# Editing a minibinder against a Cytophagales AIG2-like protein

The target was a gamma-glutamylcyclotransferase AIG2-like domain-containing protein from Cytophagales.

Target sequence: MSPYLFAYGFLKRKYHGNEKTRTPPFEHRYVSSGTLPGEIYRVDVFPGVIYEVNSKELVHGEIFELLAPEESFRILDRYENALPLVQLDPDYERRLRPIKTDQGILECWVYEYLKPVNPATKINSGSF

Starting binder sequence: MTREELEKIVREKTAKKRELSDILVSGKGLSEEEWYDALDEYEDVVESFTKEEKILYNELFINR

Modelled complex:
């Protein structure tokens, strides 16, 4: 099981310093930045990604090593499906994807959005 | 509580959620602190939905 998480939204470091983002308590270590082939959209106020292996577009994010992966994923699975929308079914599901870094490809877990997206909410820069 | 009372609550919470979403997405005229305050309030609204309210929300706006 890969201990690496690719974070492209409110789990990125710039949001860790403010208690109002309600960052869940997951034990982690920052590894590096990286990119995922695909598209990133705004889902209400939160981002969601769609992975596409042949995409010419890139999603920019940060890689964390989870120091207690089993517990951390339990916490993160709950977190990722609690806030973006008031829904009963999961909006996100994690998948292992190849993330490109300066040091090569690293297989990281990515929380991918499962529901239809509004094309007008695409974040063209690839960065939330 | 009646279905009509529950629906009124859900529609009111949904309207507030949408108002905060528009503020958060636009960000116009907000300091960084004000933006995070709006985010905190948005999260409070989302967390305030009871199980019954979530069921009705999904019926009204997701699974029509």
């Amino acid at each position: 099981m890969s201990p690496y998480l690719f974070a492209y939204g409110f789990l990125k470091r710039k949001y860790h310093g403010n208690e109002k983002t309600r960052t869940p308590p997951f034990e982690h270590r920052y590894v590096s930045s990286g990119t995922l082939p695909g598209e990133i959209y705004r889902v209400d106020v939160f981002p969601g990604v769609i992975y596409e292996v042949n995409s010419k577009e890139l999603v920019h994010g940060e890689i964390f090593e989870l120091l207690a992966p089993e517990e951390s994923f339990r916490i993160l699975d709950r977190y990722e499906n609690a806030l973006p929308l008031v829904q009963l079914d999961p909006d996100y599901e994690r998948r292992l994807r190849p993330i490109k870094t300066d040091q090569g490809i690293l297989e990281c877990w990515v929380y991918e959005y499962l529901k239809p997206v509004n094309p007008a909410t695409k974040i063209n820069s690839g960065s939330f | 509580m009646t279905r009509e009372e529950l629906e009124k609550i859900v529609r009111e919470k949904t309207a507030k959620k949408r108002e905060l979403s528009d503020i958060l997405v636009s960000g116009k005229g907000l300091s960084e602190e004000e933006w995070y305050d709006a985010l905190d309030e948005y999260e409070d609204v989302v967390e305030s939905f009871t199980k019954e309210e979530k069921i009705l929300y999904n019926e009204l706006f997701i699974n029509r």

Every structure and outcome here was predicted by computer; none was measured.

## Step 1

The binder received phenylalanine in place of Val25 and valine in place of Trp35, residues that had touched target Arg42 and Phe10, respectively. The variant ranked far lower than the starting design, which remained the incumbent. No reliable bound structure emerged. Crowding near Arg42 or lost aromatic packing on Phe10 could each have been responsible.

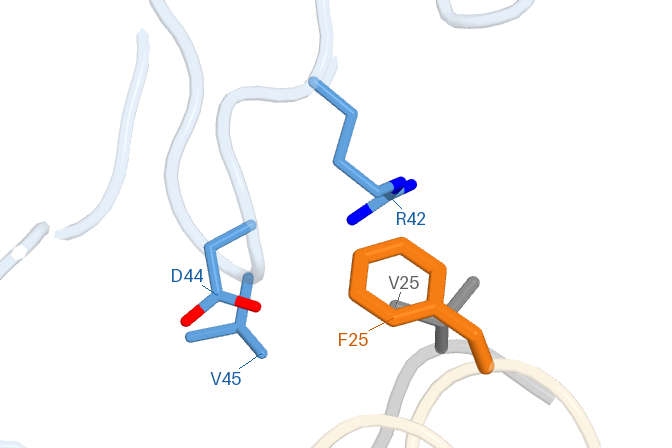
Phenylalanine in place of Val25, overlaid on the incumbent's pose, with the old side chain gray, the new one orange and target Arg42, Asp44 and Val45 blue. In every panel, a dashed line is a polar contact in that particular model; the discussion ignores those that don't recur across predictions.

## Step 2

This step put tyrosine in place of Trp35, glutamate in place of Asp40 and tyrosine in place of Phe49. Trp35 had met target Phe10, and Phe49 target Val86. Asp40 had rested on target Lys20 and held target Arg22 through a salt bridge and a backbone hydrogen bond. The combination ranked far lower and was dropped. Its placement was uncertain, leaving the cause unresolved.

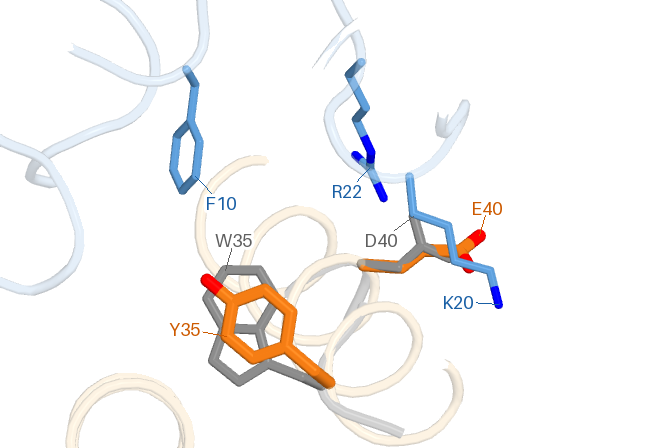
Tyrosine in place of Trp35 and glutamate in place of Asp40, overlaid on the incumbent's pose beside target Phe10, Lys20 and Arg22.

## Step 3

Methionine went in place of binder Leu39, which had packed against target Phe10 and Thr21. That edit alone ranked far below the incumbent, with no dependable pose. Both side chains are hydrophobic, so leucine's branched shape probably mattered.

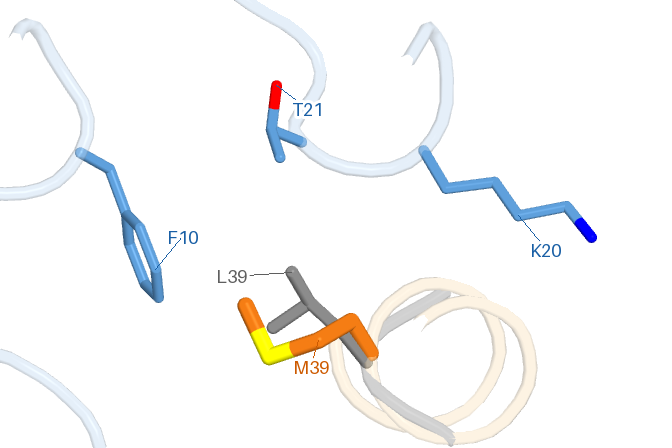
Methionine in place of Leu39, overlaid on the incumbent's pose near target Phe10, Lys20 and Thr21.

## Step 4

The edits were lysine in place of Glu47, a salt-bridge partner of target Arg22, and proline in place of Ile55, which had touched target Leu88. Ranking lower, the pair was discarded. It could not be placed with confidence; charge repulsion and proline's disruption of the binder's third helix were both plausible causes.

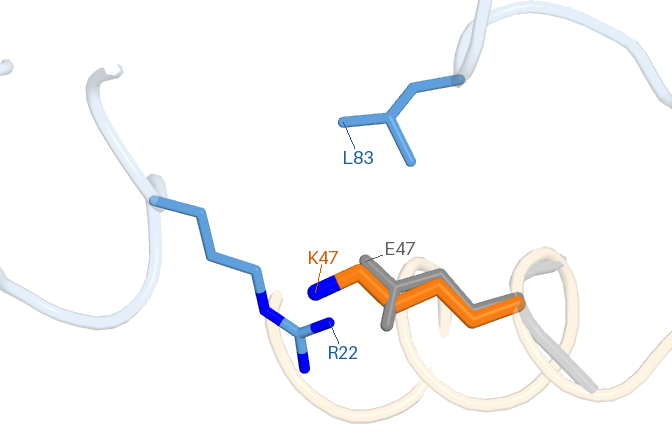
Lysine in place of Glu47, overlaid on the incumbent's pose near target Arg22 and Leu83.

## Step 5

The binder's second helix took tyrosine in place of Glu43, which had lain against target Arg22 and paired with its charge. This design ranked higher and became the incumbent.

Tyr43 hydrogen-bonded to the backbone of target Thr21 and packed against Thr21, Arg22 and Phe46. Binder Val46 gained target Leu85, while binder Tyr42 lost its bond to target Pro84 and binder Ile55 left target Leu88. A broad ring with a polar tip apparently suited this site better than another charge beside Arg22.

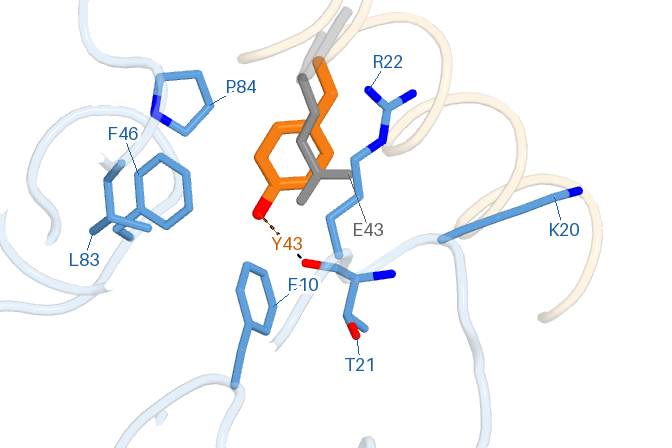
Tyrosine in place of Glu43, among target Phe10, Lys20, Thr21, Arg22, Phe46, Leu83 and Pro84.

## Step 6

Arginine was tried in place of binder Ser21, a hydrogen-bond partner of target Asp44. The ranking hardly moved, and serine stayed. Arg21 formed a salt bridge with Asp44 and leaned on it and target Val45, gains perhaps offset by the cost of ordering a long side chain.

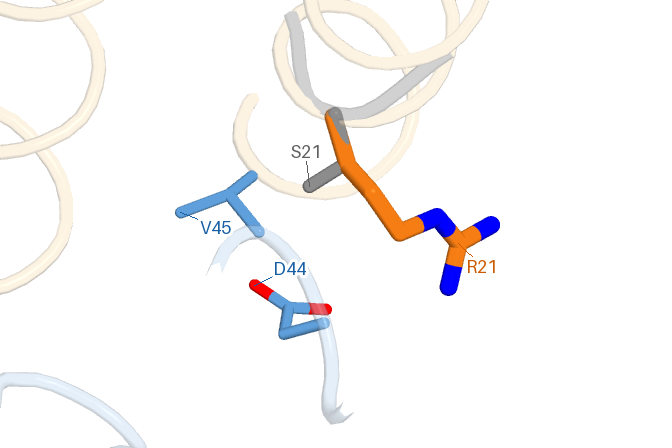
Arginine in place of Ser21, beside target Asp44 and Val45.

## Step 7

Next came alanine in place of Val46 and tyrosine in place of Phe49, which had touched target Leu85 and Val86, respectively. The pair ranked higher, and both edits were carried forward. Each new residue kept the same partner, so the contacts did not explain the gain, and neither edit could be credited alone.

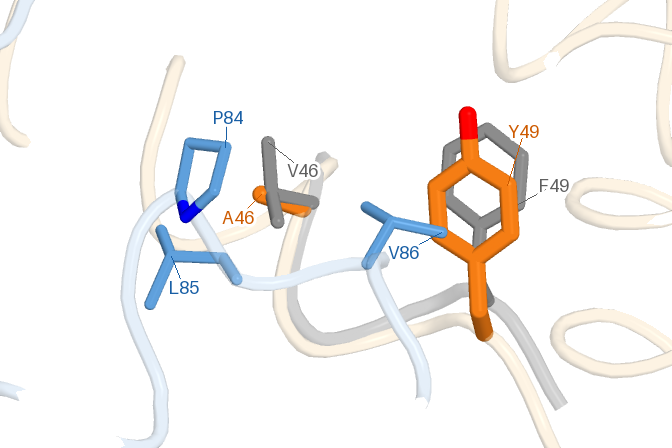
Alanine in place of Val46 and tyrosine in place of Phe49, near target Pro84, Leu85 and Val86.

## Step 8

This variant had valine in place of Leu24, which had met target Val45, and serine in place of Asp40, the partner of target Lys20 and Arg22. It ranked about level and was not kept. Val24 still reached Val45. Ser40 retained the packing and backbone bond, exchanging the salt bridge for a hydrogen bond, while binder Asn58 lost contact with target Gln87. The charge at position 40 therefore seemed dispensable.

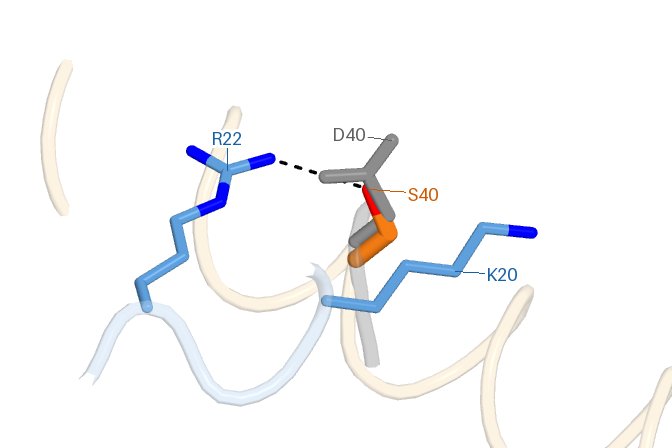
Serine in place of Asp40, beside target Lys20 and Arg22.

## Step 9

Tyrosine went in place of binder Arg3, which had no lasting contact with the target. The rank was essentially unchanged, and the incumbent stood. Tyr3 found no regular partner either, probably because it lay away from the interface.

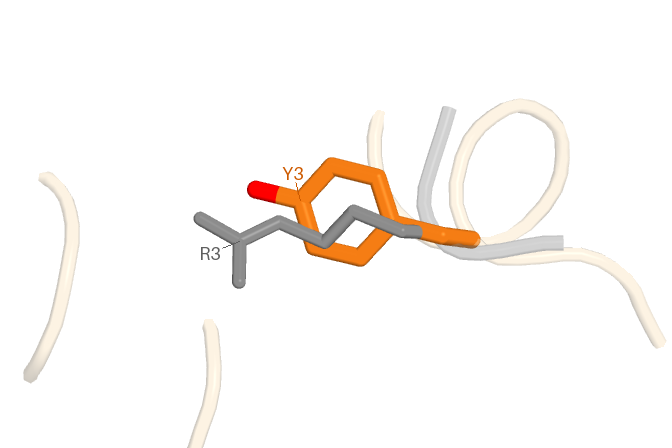
Tyrosine in place of Arg3, with no target residue near enough to draw.

## Step 10

The binder took arginine in place of Tyr42, phenylalanine in place of Lys54 and threonine in place of Ile62. Tyr42 had hydrogen-bonded to target Asp44 and covered Asp44, Val45 and Phe46. Lys54 had only grazed target Leu85, Val86 and Leu88, and Ile62 had touched target Gln87. The result ranked far below the incumbent and lacked a trustworthy pose. Losing the well-packed tyrosine was a likely cause, though not an isolated one.

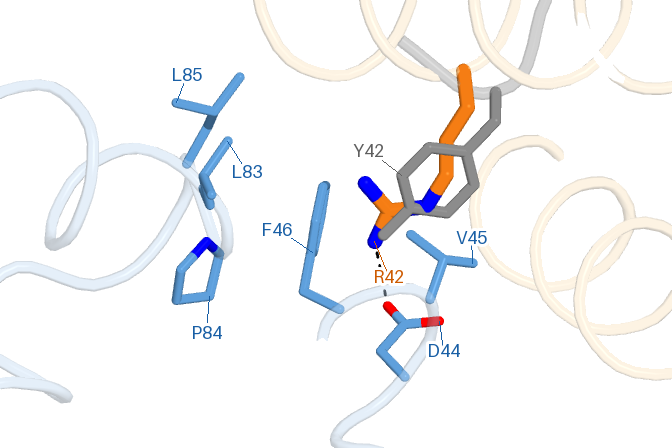
Arginine in place of Tyr42, with target Asp44, Val45, Phe46, Leu83, Pro84 and Leu85.

## Step 11

The first helix received arginine in place of Lys17, which had formed a salt bridge with target Asp44 and touched target Val86. The two designs ranked alike, so lysine remained. Arg17 reproduced both contacts, suggesting that either long, positive side chain served.

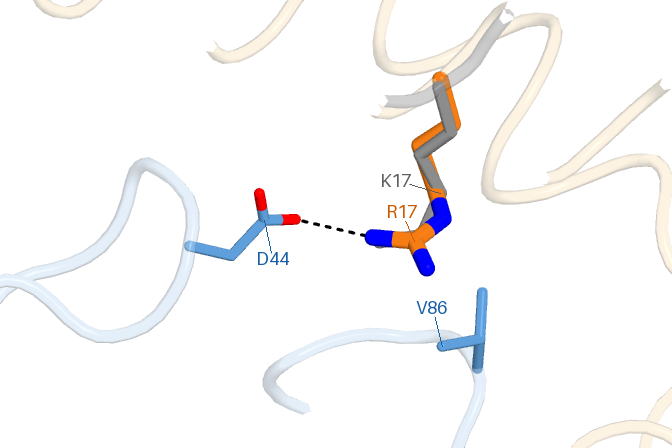
Arginine in place of Lys17, near target Asp44 and Val86.

## Step 12

The second helix took phenylalanine in place of Tyr36, glutamine in place of Asp37 and glutamate in place of Asp40. Tyr36 had lain against target Asn18, Lys20 and Thr21, while Asp37 and Asp40 had paired with target Lys20 and Arg22, respectively. Together the edits ranked far lower, and none survived.

Phe36 kept its neighbours and added target Tyr15, and Gln37 held Lys20 by a hydrogen bond only. Glu40 switched its salt bridge to Lys20, losing both links to Arg22. This rearranged polar network may have outweighed the extra packing.

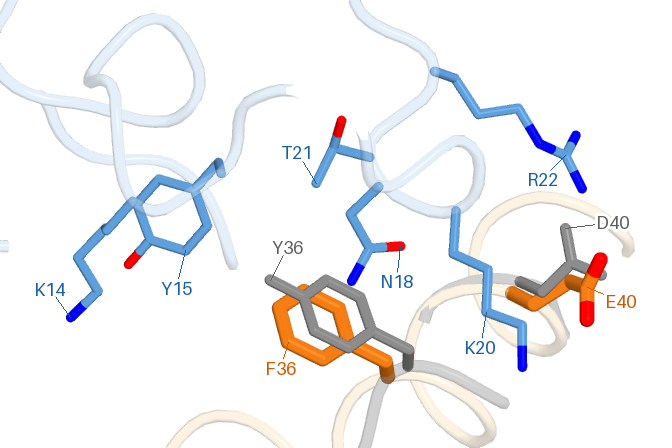
Phenylalanine in place of Tyr36 and glutamate in place of Asp40, with target Lys14, Tyr15, Asn18, Lys20, Thr21 and Arg22.

## Step 13

Threonine in place of Tyr36 came with methionine in place of Asn58. Tyr36 had covered target Asn18, Lys20 and Thr21; Asn58 had hydrogen-bonded to the backbone of target Val86 and Leu88 and packed against Gln87 and Leu88. The design ranked far lower than the incumbent.

Thr36 reached only Lys20, and Met58 merely brushed Val86. Binder Lys17 also lost target Val86, and binder Tyr43 lost its bond to target Thr21 and a contact with Leu85. Two separate patches seemed to have loosened at once.

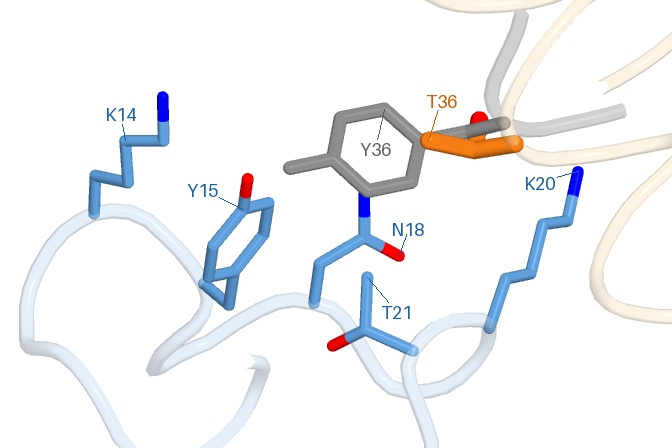
Threonine in place of Tyr36, near target Lys14, Tyr15, Asn18, Lys20 and Thr21.

## Step 14

Asparagine was put in place of binder Glu47, which had paired with target Arg22. With the ranking about even, glutamate was retained. Asn47 only skimmed target Arg22 and Pro84. Binder Tyr43 and Ala46 shifted from target Leu85 to Pro84, and binder Lys54 settled on target Val86. The salt bridge was apparently expendable, or the repacking compensated.

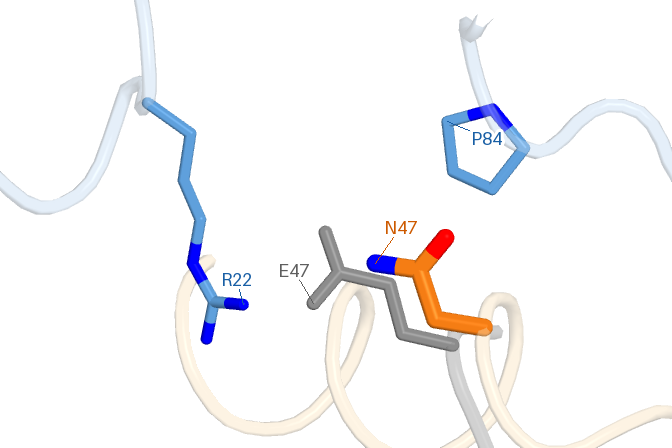
Asparagine in place of Glu47, beside target Arg22 and Pro84.

## Step 15

This step combined alanine in place of Glu19, aspartate in place of Tyr43 and glutamine in place of Asn58. Glu19 had lacked a steady partner, Tyr43 had engaged target Thr21, Arg22, Phe46 and Leu85, and Asn58 had bonded to the target backbone at Val86 and Leu88. The variant ranked far below the incumbent, and no convincing complex emerged. Removing the ring or lengthening the amide seemed likelier causes than the alanine.

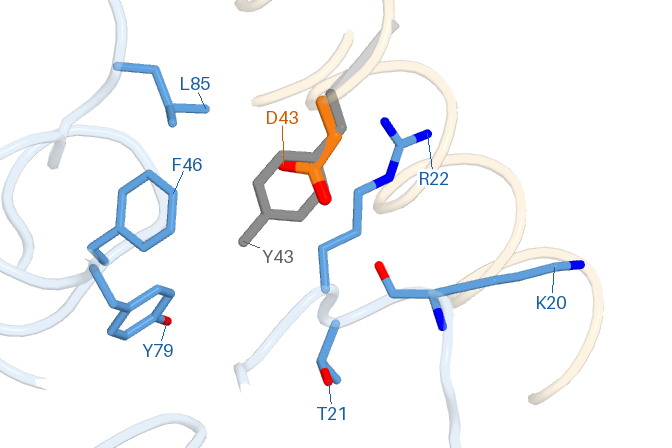
Aspartate in place of Tyr43, overlaid on the incumbent's pose among target Lys20, Thr21, Arg22, Phe46, Tyr79 and Leu85.

## Step 16

The edits were glutamate in place of Lys17, alanine in place of Ser21 and leucine in place of Tyr43. Lys17 and Ser21 had both held target Asp44, while Tyr43 had spanned target Thr21, Arg22, Phe46 and Leu85. A far lower rank left the incumbent standing.

Glu17 brought negative charge close to Asp44, Ala21 lost the hydrogen bond, and Leu43 touched only Arg22. Binder Lys54 gained target Val86, but binder Asn58 lost its bond to target Leu88. Repulsion and thinner packing probably both contributed.

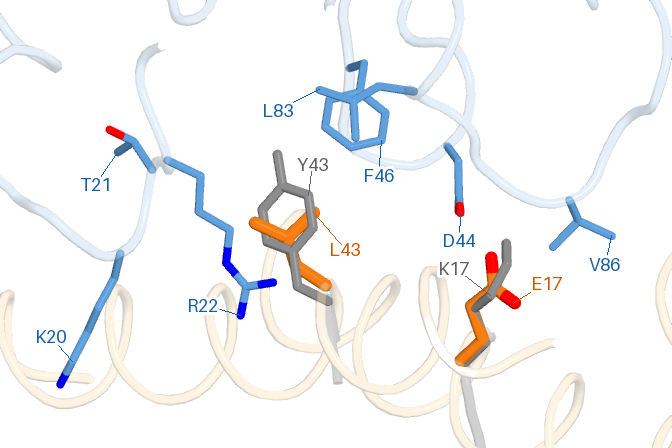
Leucine in place of Tyr43 and glutamate in place of Lys17, with target residues including Thr21, Arg22, Asp44, Phe46 and Val86.

## Step 17

Methionine in place of Lys17 accompanied glutamate in place of Asp40 and leucine in place of Tyr43. Lys17 had paired with target Asp44 and Asp40 with target Arg22, while Tyr43 had bonded to target Thr21 amid broad packing. This variant ranked lower and was set aside.

Met17 kept only target Val86, and Glu40 only target Lys20. Leu43 touched Thr21 and Arg22 without a hydrogen bond, and binder Tyr36 gained target Tyr15. Each edit removed polar links, which plausibly explained the decline.

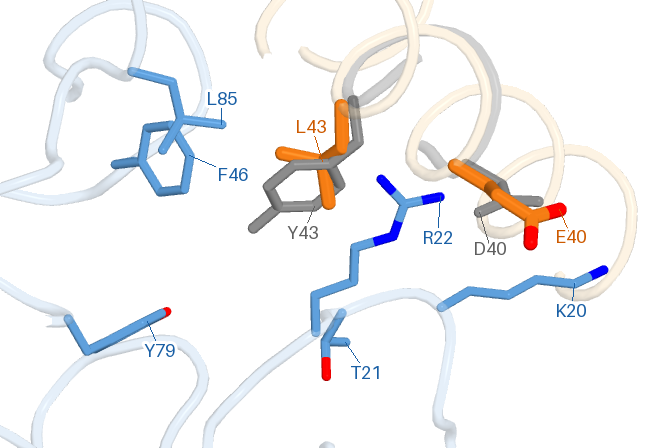
Leucine in place of Tyr43 and glutamate in place of Asp40, near target Lys20, Thr21, Arg22, Phe46, Tyr79 and Leu85.

## Step 18

The binder received isoleucine in place of Val25, aspartate in place of Glu32 and leucine in place of Ile62. Val25 had touched target Arg42, Ile62 target Gln87, and Glu32 nothing consistently. Ranking higher, this design became the incumbent.

The edited positions kept the same contacts, but binder Arg64 gained a salt bridge with target Asp91 and packed against target Lys115 despite their like charges. That new attachment may have helped, although no single edit could be credited.

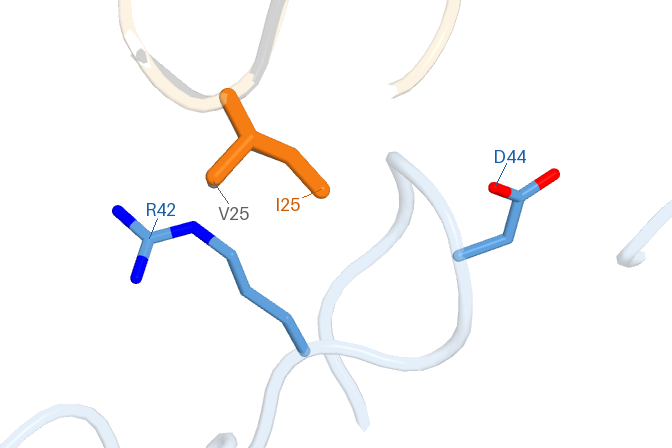
Isoleucine in place of Val25, beside target Arg42 and Asp44.

## Step 19

Isoleucine went in place of binder Asn58, which had bonded to the backbone of target Val86 and Leu88 and rested against Gln87 and Leu88. The edit ranked far lower and was rejected. Ile58 made no stable contact, binder Lys17 lost target Val86, and binder Tyr43 and Ala46 lost target Leu85. The asparagine's amide had probably pinned this target loop where other residues could pack against it.

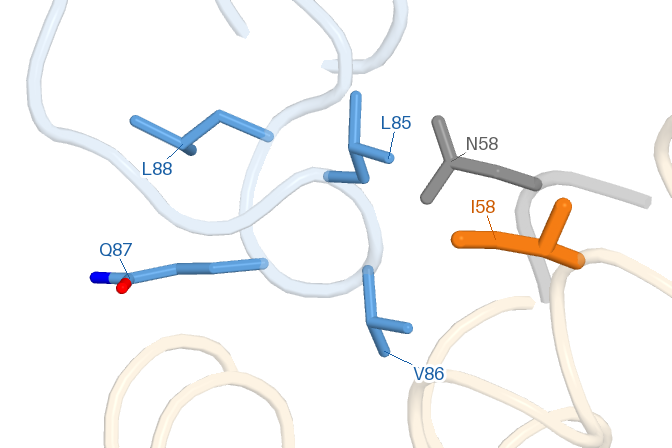
Isoleucine in place of Asn58, near target Leu85, Val86, Gln87 and Leu88.

## What the predictions favored

The best design came from step 18 and ranked far higher than the start, with a confidently predicted interface. Its accumulated edits were Ile25, Asp32, Tyr43, Ala46, Tyr49 and Leu62.

Final binder sequence: MTREELEKIVREKTAKKRELSDILISGKGLSDEEWYDALDEYYDVAESYTKEEKILYNELFLNR

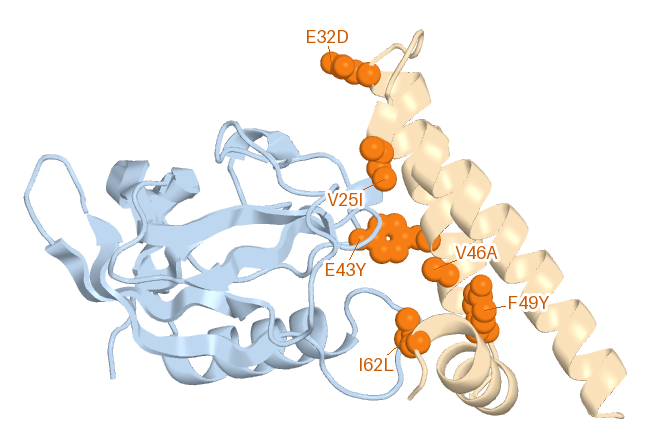
The final complex, with the target pale blue, the binder pale orange and side chains that differ from the start as orange spheres.

Single edits gave the clearest guidance. The predictions favored leucine at binder position 39 against target Phe10 and Thr21, tyrosine at 43 among target Thr21, Arg22 and Phe46, and asparagine at 58 to bond with the backbone of target Val86 and Leu88.

Combined edits suggested, less firmly, keeping the binder's aromatic Trp35, Tyr36 and Tyr42, lysine or arginine at 17 facing target Asp44, and a short polar residue at 40 beside target Arg22. Ala46 with Tyr49 was favored as a set, as was Ile25 with Asp32 and Leu62. Binder positions 3, 21 and 47 tolerated the single edits tried.

The predictions argued against methionine at binder position 39 and isoleucine at 58. Glutamate at 17 or 40, aspartate or leucine at 43, and lysine at 47 with proline at 55 also looked best avoided, though these appeared only in combinations.